# Editing a nanobody against Buchnera aphidicola holo-ACP synthase

A phenylalanine on a helix, set among aliphatic and mostly basic side chains, marked the site on Buchnera aphidicola holo-ACP synthase where this nanobody was modeled. All structures and binding effects here were computed and would need confirming by experiment.

Target: MCIFGIGIDIVEIKRIRKIAFRLGDKLALRILSEAEQKEFLFQKNKISFLAKYFSIKEAASKALGMGIQKKISFKNFQIEKDSLGKPKLNLFKEAKKIALLNKIKFIHVSFTDEKSYVSAIVIMEK

Starting nanobody: QVQLVESGGGLVQAGGSLRLSCAASRRDFHHYSMAWFRQAPGKEREFVAKIGGSDLSTTYGDSVKGRFTISRDNAEYLVYLQMDSLKPEDTAVYYCAAIFMGSDEVIESEFDYWGQGTQVTVSS

Backbone model:
């Protein structure tokens, strides 16, 4: 086994809050898949949820190791929880195609948050 | 917060070329889609081009498609607009603007940060 790619991202929560205040529901529509939008409706801390999902998807995009010519939108990613509550990343569309072609077998996701920041890491293994 | 500074404007003959630059002041530059807008005297501000942060996707206004090229250098926090085959109708003040993530639909009022603009004048 070897590591295909690693991605990391950090986002300031107050930045997300400011943008969400201005854009309303449009920000959630940009970050979240349809399934995630349903989950979002029941979240107590909506801004933290958005910040977390944004950072995970940014890290996932970076981990795919995309060259300067590849376009991987957040629509390619959906985050679910496993039975232990750990985030699991599912790939769709072009991201799934790239993962299959490169024989990516495992995708690991972890995040941490602080009062002001959320950081996420994504590791993709062959 | 995000400061945007345009440069590279000037006077050019019709058919000529010009390259505009926009320097951004923040390390999270790659979280932002960057766009160019322009405003000719007496007209509404018009969308010119947009480039995504991480995905580098590009979108162009109909009047400039095929003639203008937007690009970015995330390491140096720069956005460029290469303008070729310039026409007198391209005369305007060109503004650099930034929006967090962005979408396929370009809505001017959603852009958070704007530069002060740089003048482009195309003579016949």
């Amino acid at each position: 086994m070897c590591i295909f790619g690693i991605g990391i991202d950090i986002v300031e929560i107050k930045r997300i809050r400011k943008i969400a205040f201005r854009l309303g529901d449009k920000l959630a529509l940009r970050i979240l898949s349809e399934a995630e939008q349903k989950e979002f409706l029941f979240q107590k801390n909506k801004i933290s949820f958005l910040a977390k999902y944004f950072s995970i998807k940014e890290a996932a995009s970076k981990a795919l190791g995309m060259g300067i010519q590849k376009k991987i939108s957040f629509k390619n990613f959906q985050i679910e929880k496993d039975s232990l509550g750990k985030p699991k990343l599912n790939l769709f569309k072009e991201a799934k195609k790239i993962a299959l072609l490169n024989k990516i077998k495992f995708i690991h996701v972890s995040f941490t948050d602080e009062k002001s920041y959320v950081s996420a890491i994504v590791i993709m293994e062959k | 917060q995000v400061q945007l500074v345009e440069s590279g404007g000037g006077l050019v003959q019709a058919g000529g070329s010009l390259r505009l630059s926009c320097a951004a002041s923040r390390r999270d530059f790659h979280h932002y889609s960057m766009a160019w807008f322009r405003q000719a005297p007496g007209k509404e501000r018009e969308f010119v081009a947009k480039i995504g942060g991480s995905d580098l996707s590009t979108t162009y206004g109909d009047s400039v498609k095929g003639r203008f090229t937007i690009s970015r250098d995330n390491a140096e926090y720069l956005v460029y607009l290469q303008m070729d085959s310039l026409k007198p109708e391209d005369t305007a003040v060109y503004y650099c603007a930034a929006i967090f993530m962005g979408s396929d639909e370009v809505i001017e009022s959603e852009f958070d940060y704007w530069g002060q603009g740089t003048q482009v004048t195309v003579s016949s």

Numbering is sequential along each chain, not by an antibody scheme. Edits are always in the binder, and the parent is the best design so far.

## 1. D55K/M101L

D55 in CDR2 grazed target K71 and I72, while M101 in CDR3 lay against target R30, I31, F54 and F74. The predicted interface was more stable, and this mutant became the parent. The pose shifted: K55 had no lasting contact, L101 kept all but I31, and binder H31 moved its hydrogen bond from target D9 to E58. Neither edit could be credited alone.

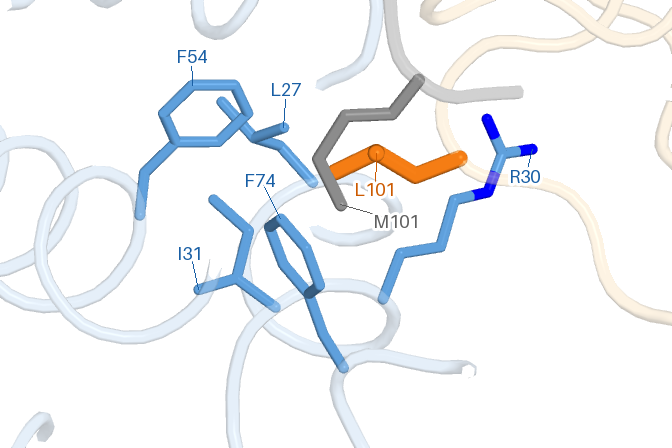
M101L, with the old side chain gray, the new one orange, and target R30, I31, F54 and F74 blue. Dashes in these pictures mark polar contacts in a single prediction; the description keeps to bonds found in a majority of the models.

## 2. D28W/L56R

D28 in CDR1 formed a salt bridge with target R15, and L56 in CDR2 brushed target Q69 and K70. The modeled complex suggested tighter binding, and both edits were kept. W28 nestled against target V11, R15, I16, I19 and F54, while R56 only skimmed target K70. Covering that largely hydrophobic patch with an indole probably outweighed the lost salt bridge.

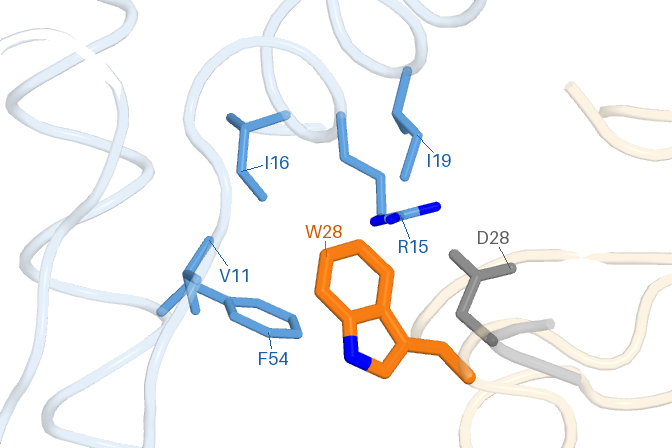
D28W with target V11, R15, I16, I19 and F54.

## 3. R27W/F100W

R27 in CDR1 leaned on target R15 despite their like charges. F100 in CDR3 sat against target I19, L23, L27 and F54, with a backbone hydrogen bond to R30. The edits left predicted binding far weaker, and the parent stayed. No reliable pose emerged; tryptophan may have been too bulky at 100.

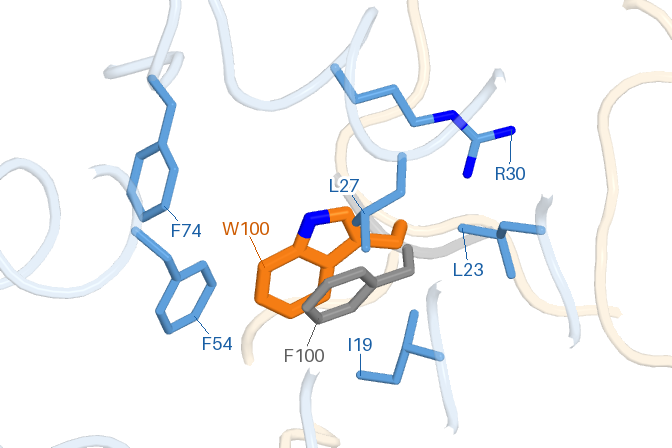
F100W on the parent's pose, with target I19, L23, L27 and F54.

## 4. H30R/L101F

H30 in CDR1 hydrogen-bonded to target E58, and L101 in this parent touched target R30, I31, F54 and F74. The pair pushed computed binding sharply downward. The binder could not be placed reliably, perhaps because one or both larger side chains crowded the interface.

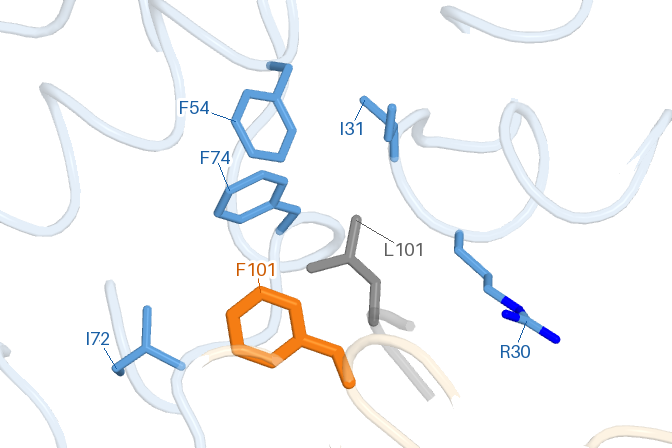
L101F on the parent's pose, with target R30, I31, F54 and F74.

## 5. F100L/D112I

F100 covered target I19, L23, L27 and F54. D112 in CDR3 formed salt bridges with target K26 and R30, touched L23 and made a backbone hydrogen bond to R22. In this binder, the edits greatly reduced predicted binding. The pose was uncertain, and losing either the ring or the charge could have been responsible.

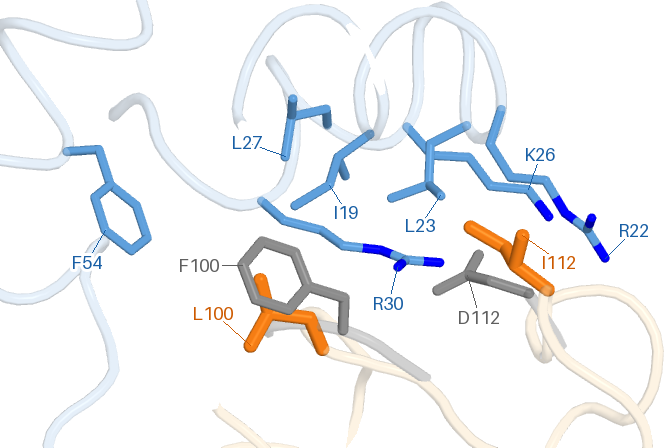
F100L/D112I on the parent's pose, with target L23, K26, R30 and F54.

## 6. G53D/L101T

G53 in CDR2 just reached target I68, while L101 rested on the patch around target F54 and F74. With these edits, the binder was predicted to bind much more loosely. No dependable pose was found. Threonine may have been too short and polar for the aromatic patch, or aspartate hard to accommodate.

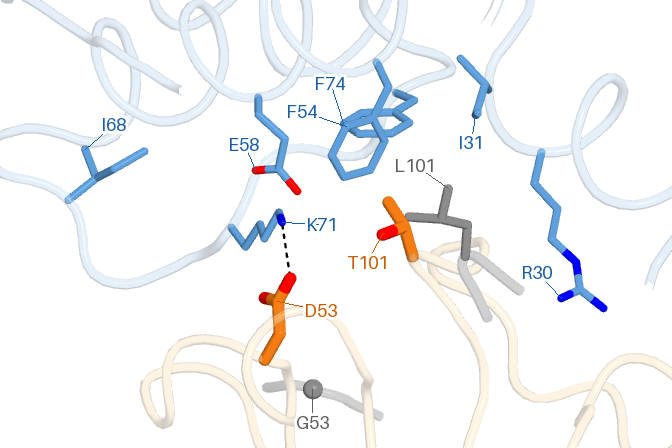
G53D/L101T with target F54, E58, I68 and F74.

## 7. D112Y/Y113W

D112 paired with target K26 and R30, and its neighbor Y113 lay along target R22 and L23. The modeled interface was far less stable. In a different pose, Y112 leaned on target R22 and W113 only grazed target F21 through G24. The lost salt bridges plausibly contributed.

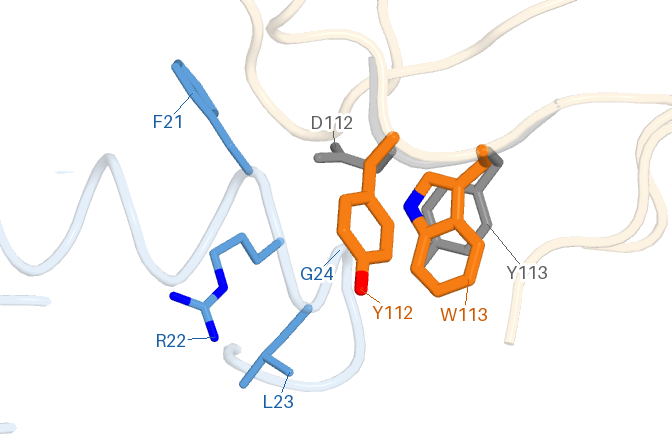
D112Y/Y113W with target F21 through G24, the parent laid onto the mutant's pose.

## 8. S54L/Y113R

S54 in CDR2 skimmed the target's I68 to K70 loop, and Y113 contacted target R22 and L23. Modeling suggested much looser binding than the parent's. It gave no trustworthy pose; arginine at 113 may have been repelled by target R22.

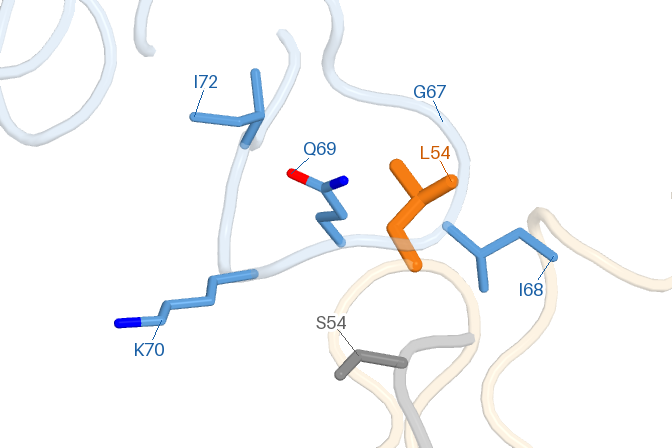
S54L on the parent's pose, with target I68, Q69 and K70.

## 9. F100L/D112F

F100 occupied the hydrophobic surface around target L27, and D112 bridged target K26 and R30. The mutant was expected to bind far less tightly. Its placement was unresolved. An aromatic at 112 fared like the isoleucine of mutant 5, though the shared F100L kept the two positions from being judged separately.

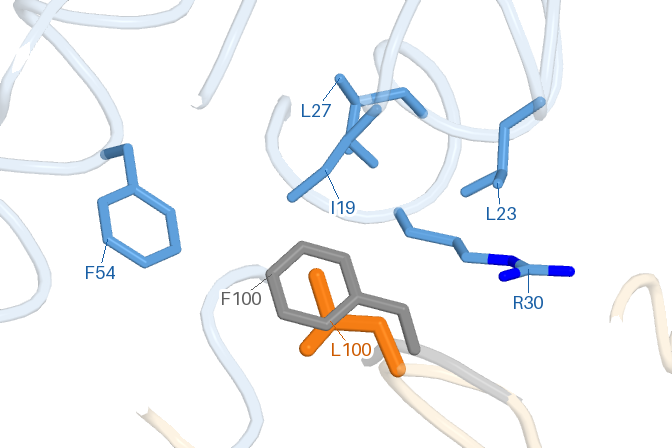
F100L on the parent's pose, with target I19, L23, L27 and F54.

## 10. I99L/L101M

I99 in CDR3 pressed against target R30, and L101 met target R30, I31, F54 and F74. Computed binding moved essentially nowhere, so the parent stayed. M101 kept the same partners, while L99 only brushed target R30. Leucine and methionine, both flexible and nonpolar, seemed to fill position 101 about equally well.

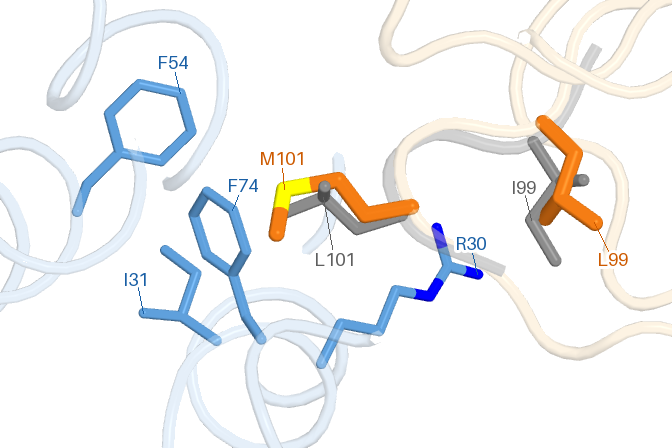
I99L/L101M with target R30, I31, F54 and F74.

## 11. S109D/Y113R

S109 in CDR3 made a backbone hydrogen bond to target K26, and Y113 rested on target R22 and L23. These edits cut predicted binding severely. No convincing pose remained. A second loss with Y113R, under a different partner edit, cast suspicion on placing a cation beside this basic helix.

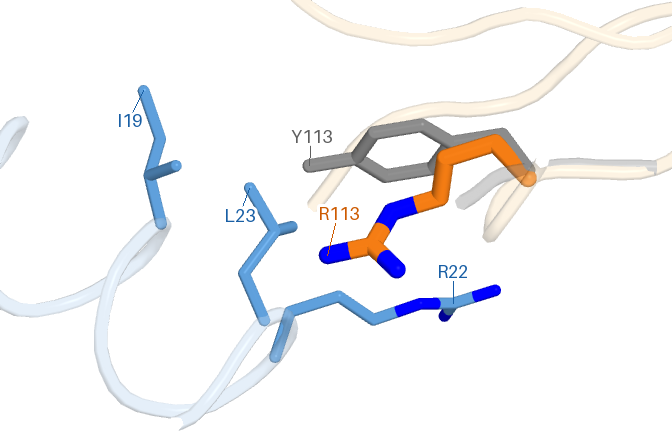
Y113R on the parent's pose, with target I19, R22 and L23.

## 12. R27Y/I99L

R27 held its positive charge near target R15, and I99 touched target R30. With both edits, the binder was predicted to bind more tightly, and it became the parent. Y27 lay against target R15 and hydrogen-bonded to it, while L99 scarcely reached target R30. Salt bridges from binder E110 to target R30 and from binder D112 to target K26 disappeared. Relief of charge repulsion at 27 was a plausible reason for the gain, though R27Y was never tried alone.

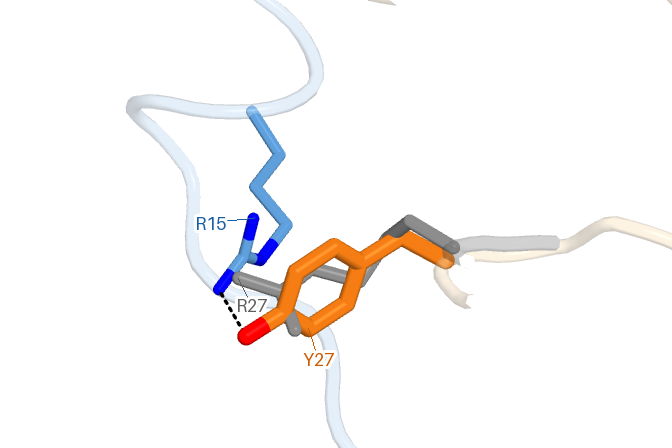
R27Y with target R15.

## 13. Y32F/L101G

Y32 in CDR1 grazed target I19, and L101 contacted target R30, F54 and F74. The predicted interface was much less stable. The pose was unreliable, possibly because glycine left the aromatic patch uncovered and made CDR3 more flexible.

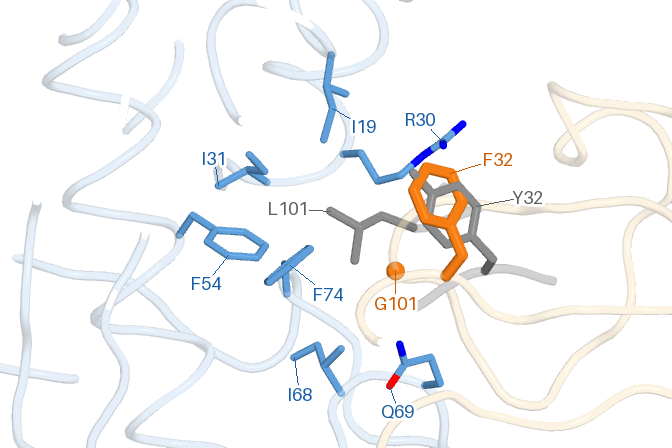
Y32F/L101G with target I19, R30, F54 and F74.

## 14. H31V/R56H

H31 in CDR1 sat against target F54, E58 and F74 and hydrogen-bonded to E58, whereas R56 had no stable partner. The modeled complex suggested looser binding. V31 only brushed target E58, H56 stayed free, and binder Y113 lost contact with target L23. Valine probably could not replace a ring that offered both packing and a hydrogen bond.

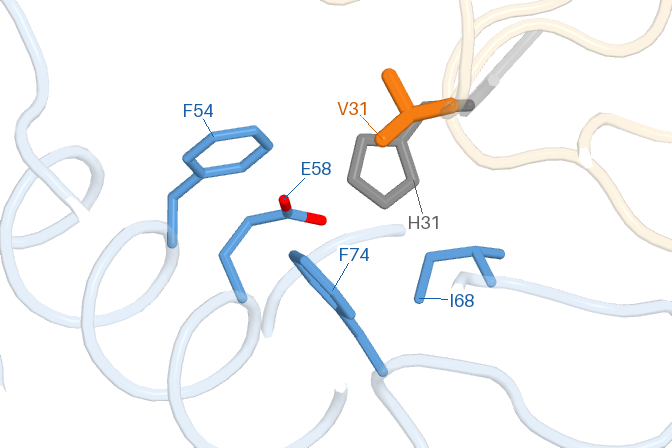
H31V with target F54, E58, I68 and F74.

## 15. G53L/G102N

G53 had no lasting contact in this parent, and G102 in CDR3 skimmed target R30. The edits left the binder with weaker predicted binding. L53 reached target K71, N102 still skimmed R30, and CDR3 gained contacts with target K26 and R30. However, binder W28, H30 and H31 lost interactions with target I16, E58 and F74, respectively, which may have cost more.

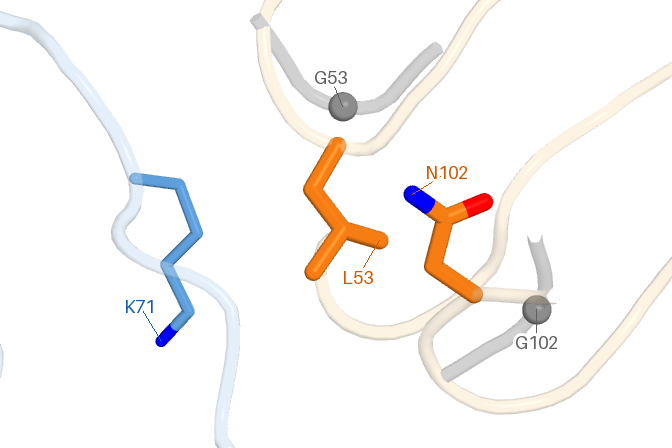
G53L/G102N with target K71.

## 16. Y27Q/F100I

Y27 leaned on and hydrogen-bonded to target R15, while F100 covered target I19, L23, L27 and F54. The pair drove computed binding far downward. With no credible pose, contacts could not explain this, though both edits removed aromatic surface.

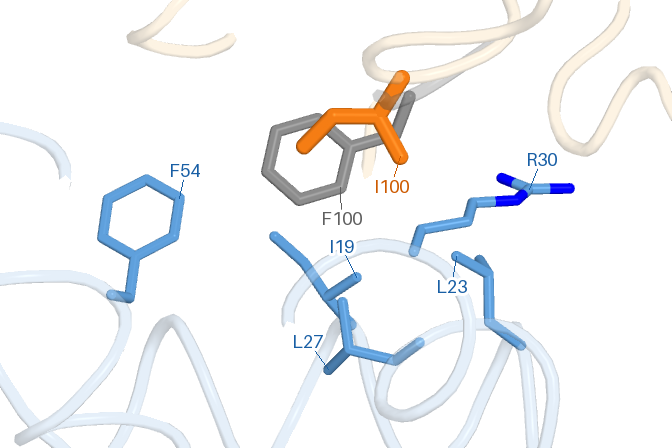
F100I on the parent's pose, with target I19, L23, L27 and F54.

## 17. W28R/D112V

W28 spanned target V11, R15, I16, I19 and F54, and D112 engaged target R22, L23 and R30. Once edited, the binder was predicted to bind far more loosely, and the parent stayed. The pose was undetermined. Arginine would likely suit the greasy patch beside target R15 poorly, and valine could form no salt bridge.

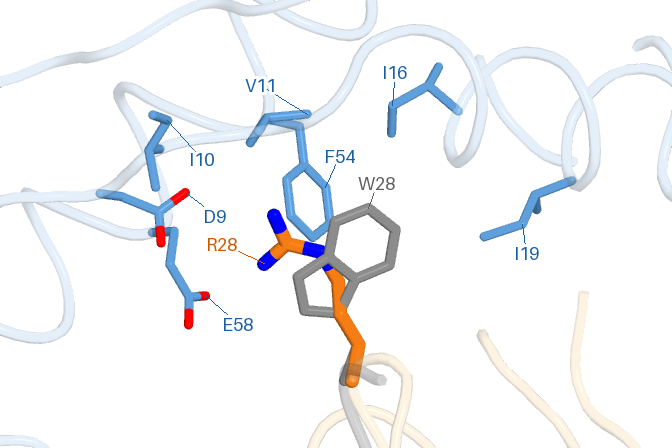
W28R on the parent's pose, with target V11, I16, I19 and F54.

## The resulting design and the target's preferences

Mutant 12 was the best overall, carrying R27Y/D28W/D55K/L56R/I99L/M101L. Its predicted binding was far better than the starting nanobody's, and its interface was modeled with confidence.

Final nanobody: QVQLVESGGGLVQAGGSLRLSCAASRYWFHHYSMAWFRQAPGKEREFVAKIGGSKRSTTYGDSVKGRFTISRDNAEYLVYLQMDSLKPEDTAVYYCAALFLGSDEVIESEFDYWGQGTQVTVSS

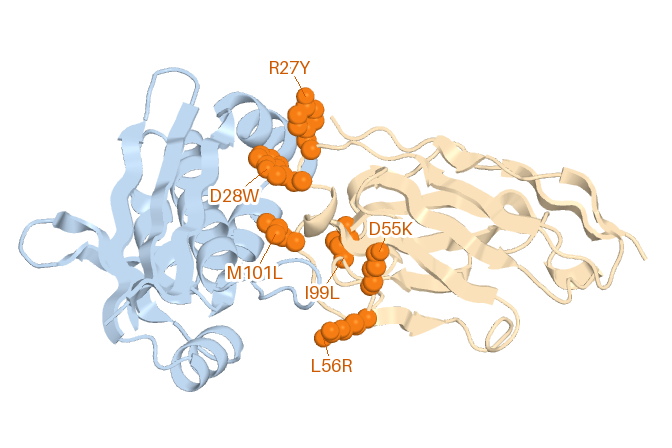
The final complex, with the target pale blue, the binder pale orange and side chains that differ from the start as orange spheres.

The predictions favored an interface carried by CDR1 and CDR3 around target F54, although paired edits left each position's role an inference. In CDR1, they favored an uncharged, hydrogen-bonding aromatic at 27 beside target R15, a large aromatic at 28, and histidines at 30 and 31 to bond with target E58. In CDR3, they favored phenylalanine at 100, leucine or methionine at 101, an acid at 112 facing target R30, and tyrosine at 113.

They disfavored mutants that replaced binder H31, F100 or D112, put arginine at 28, 30 or 113, made 101 aromatic, polar or tiny, or added a side chain at 53.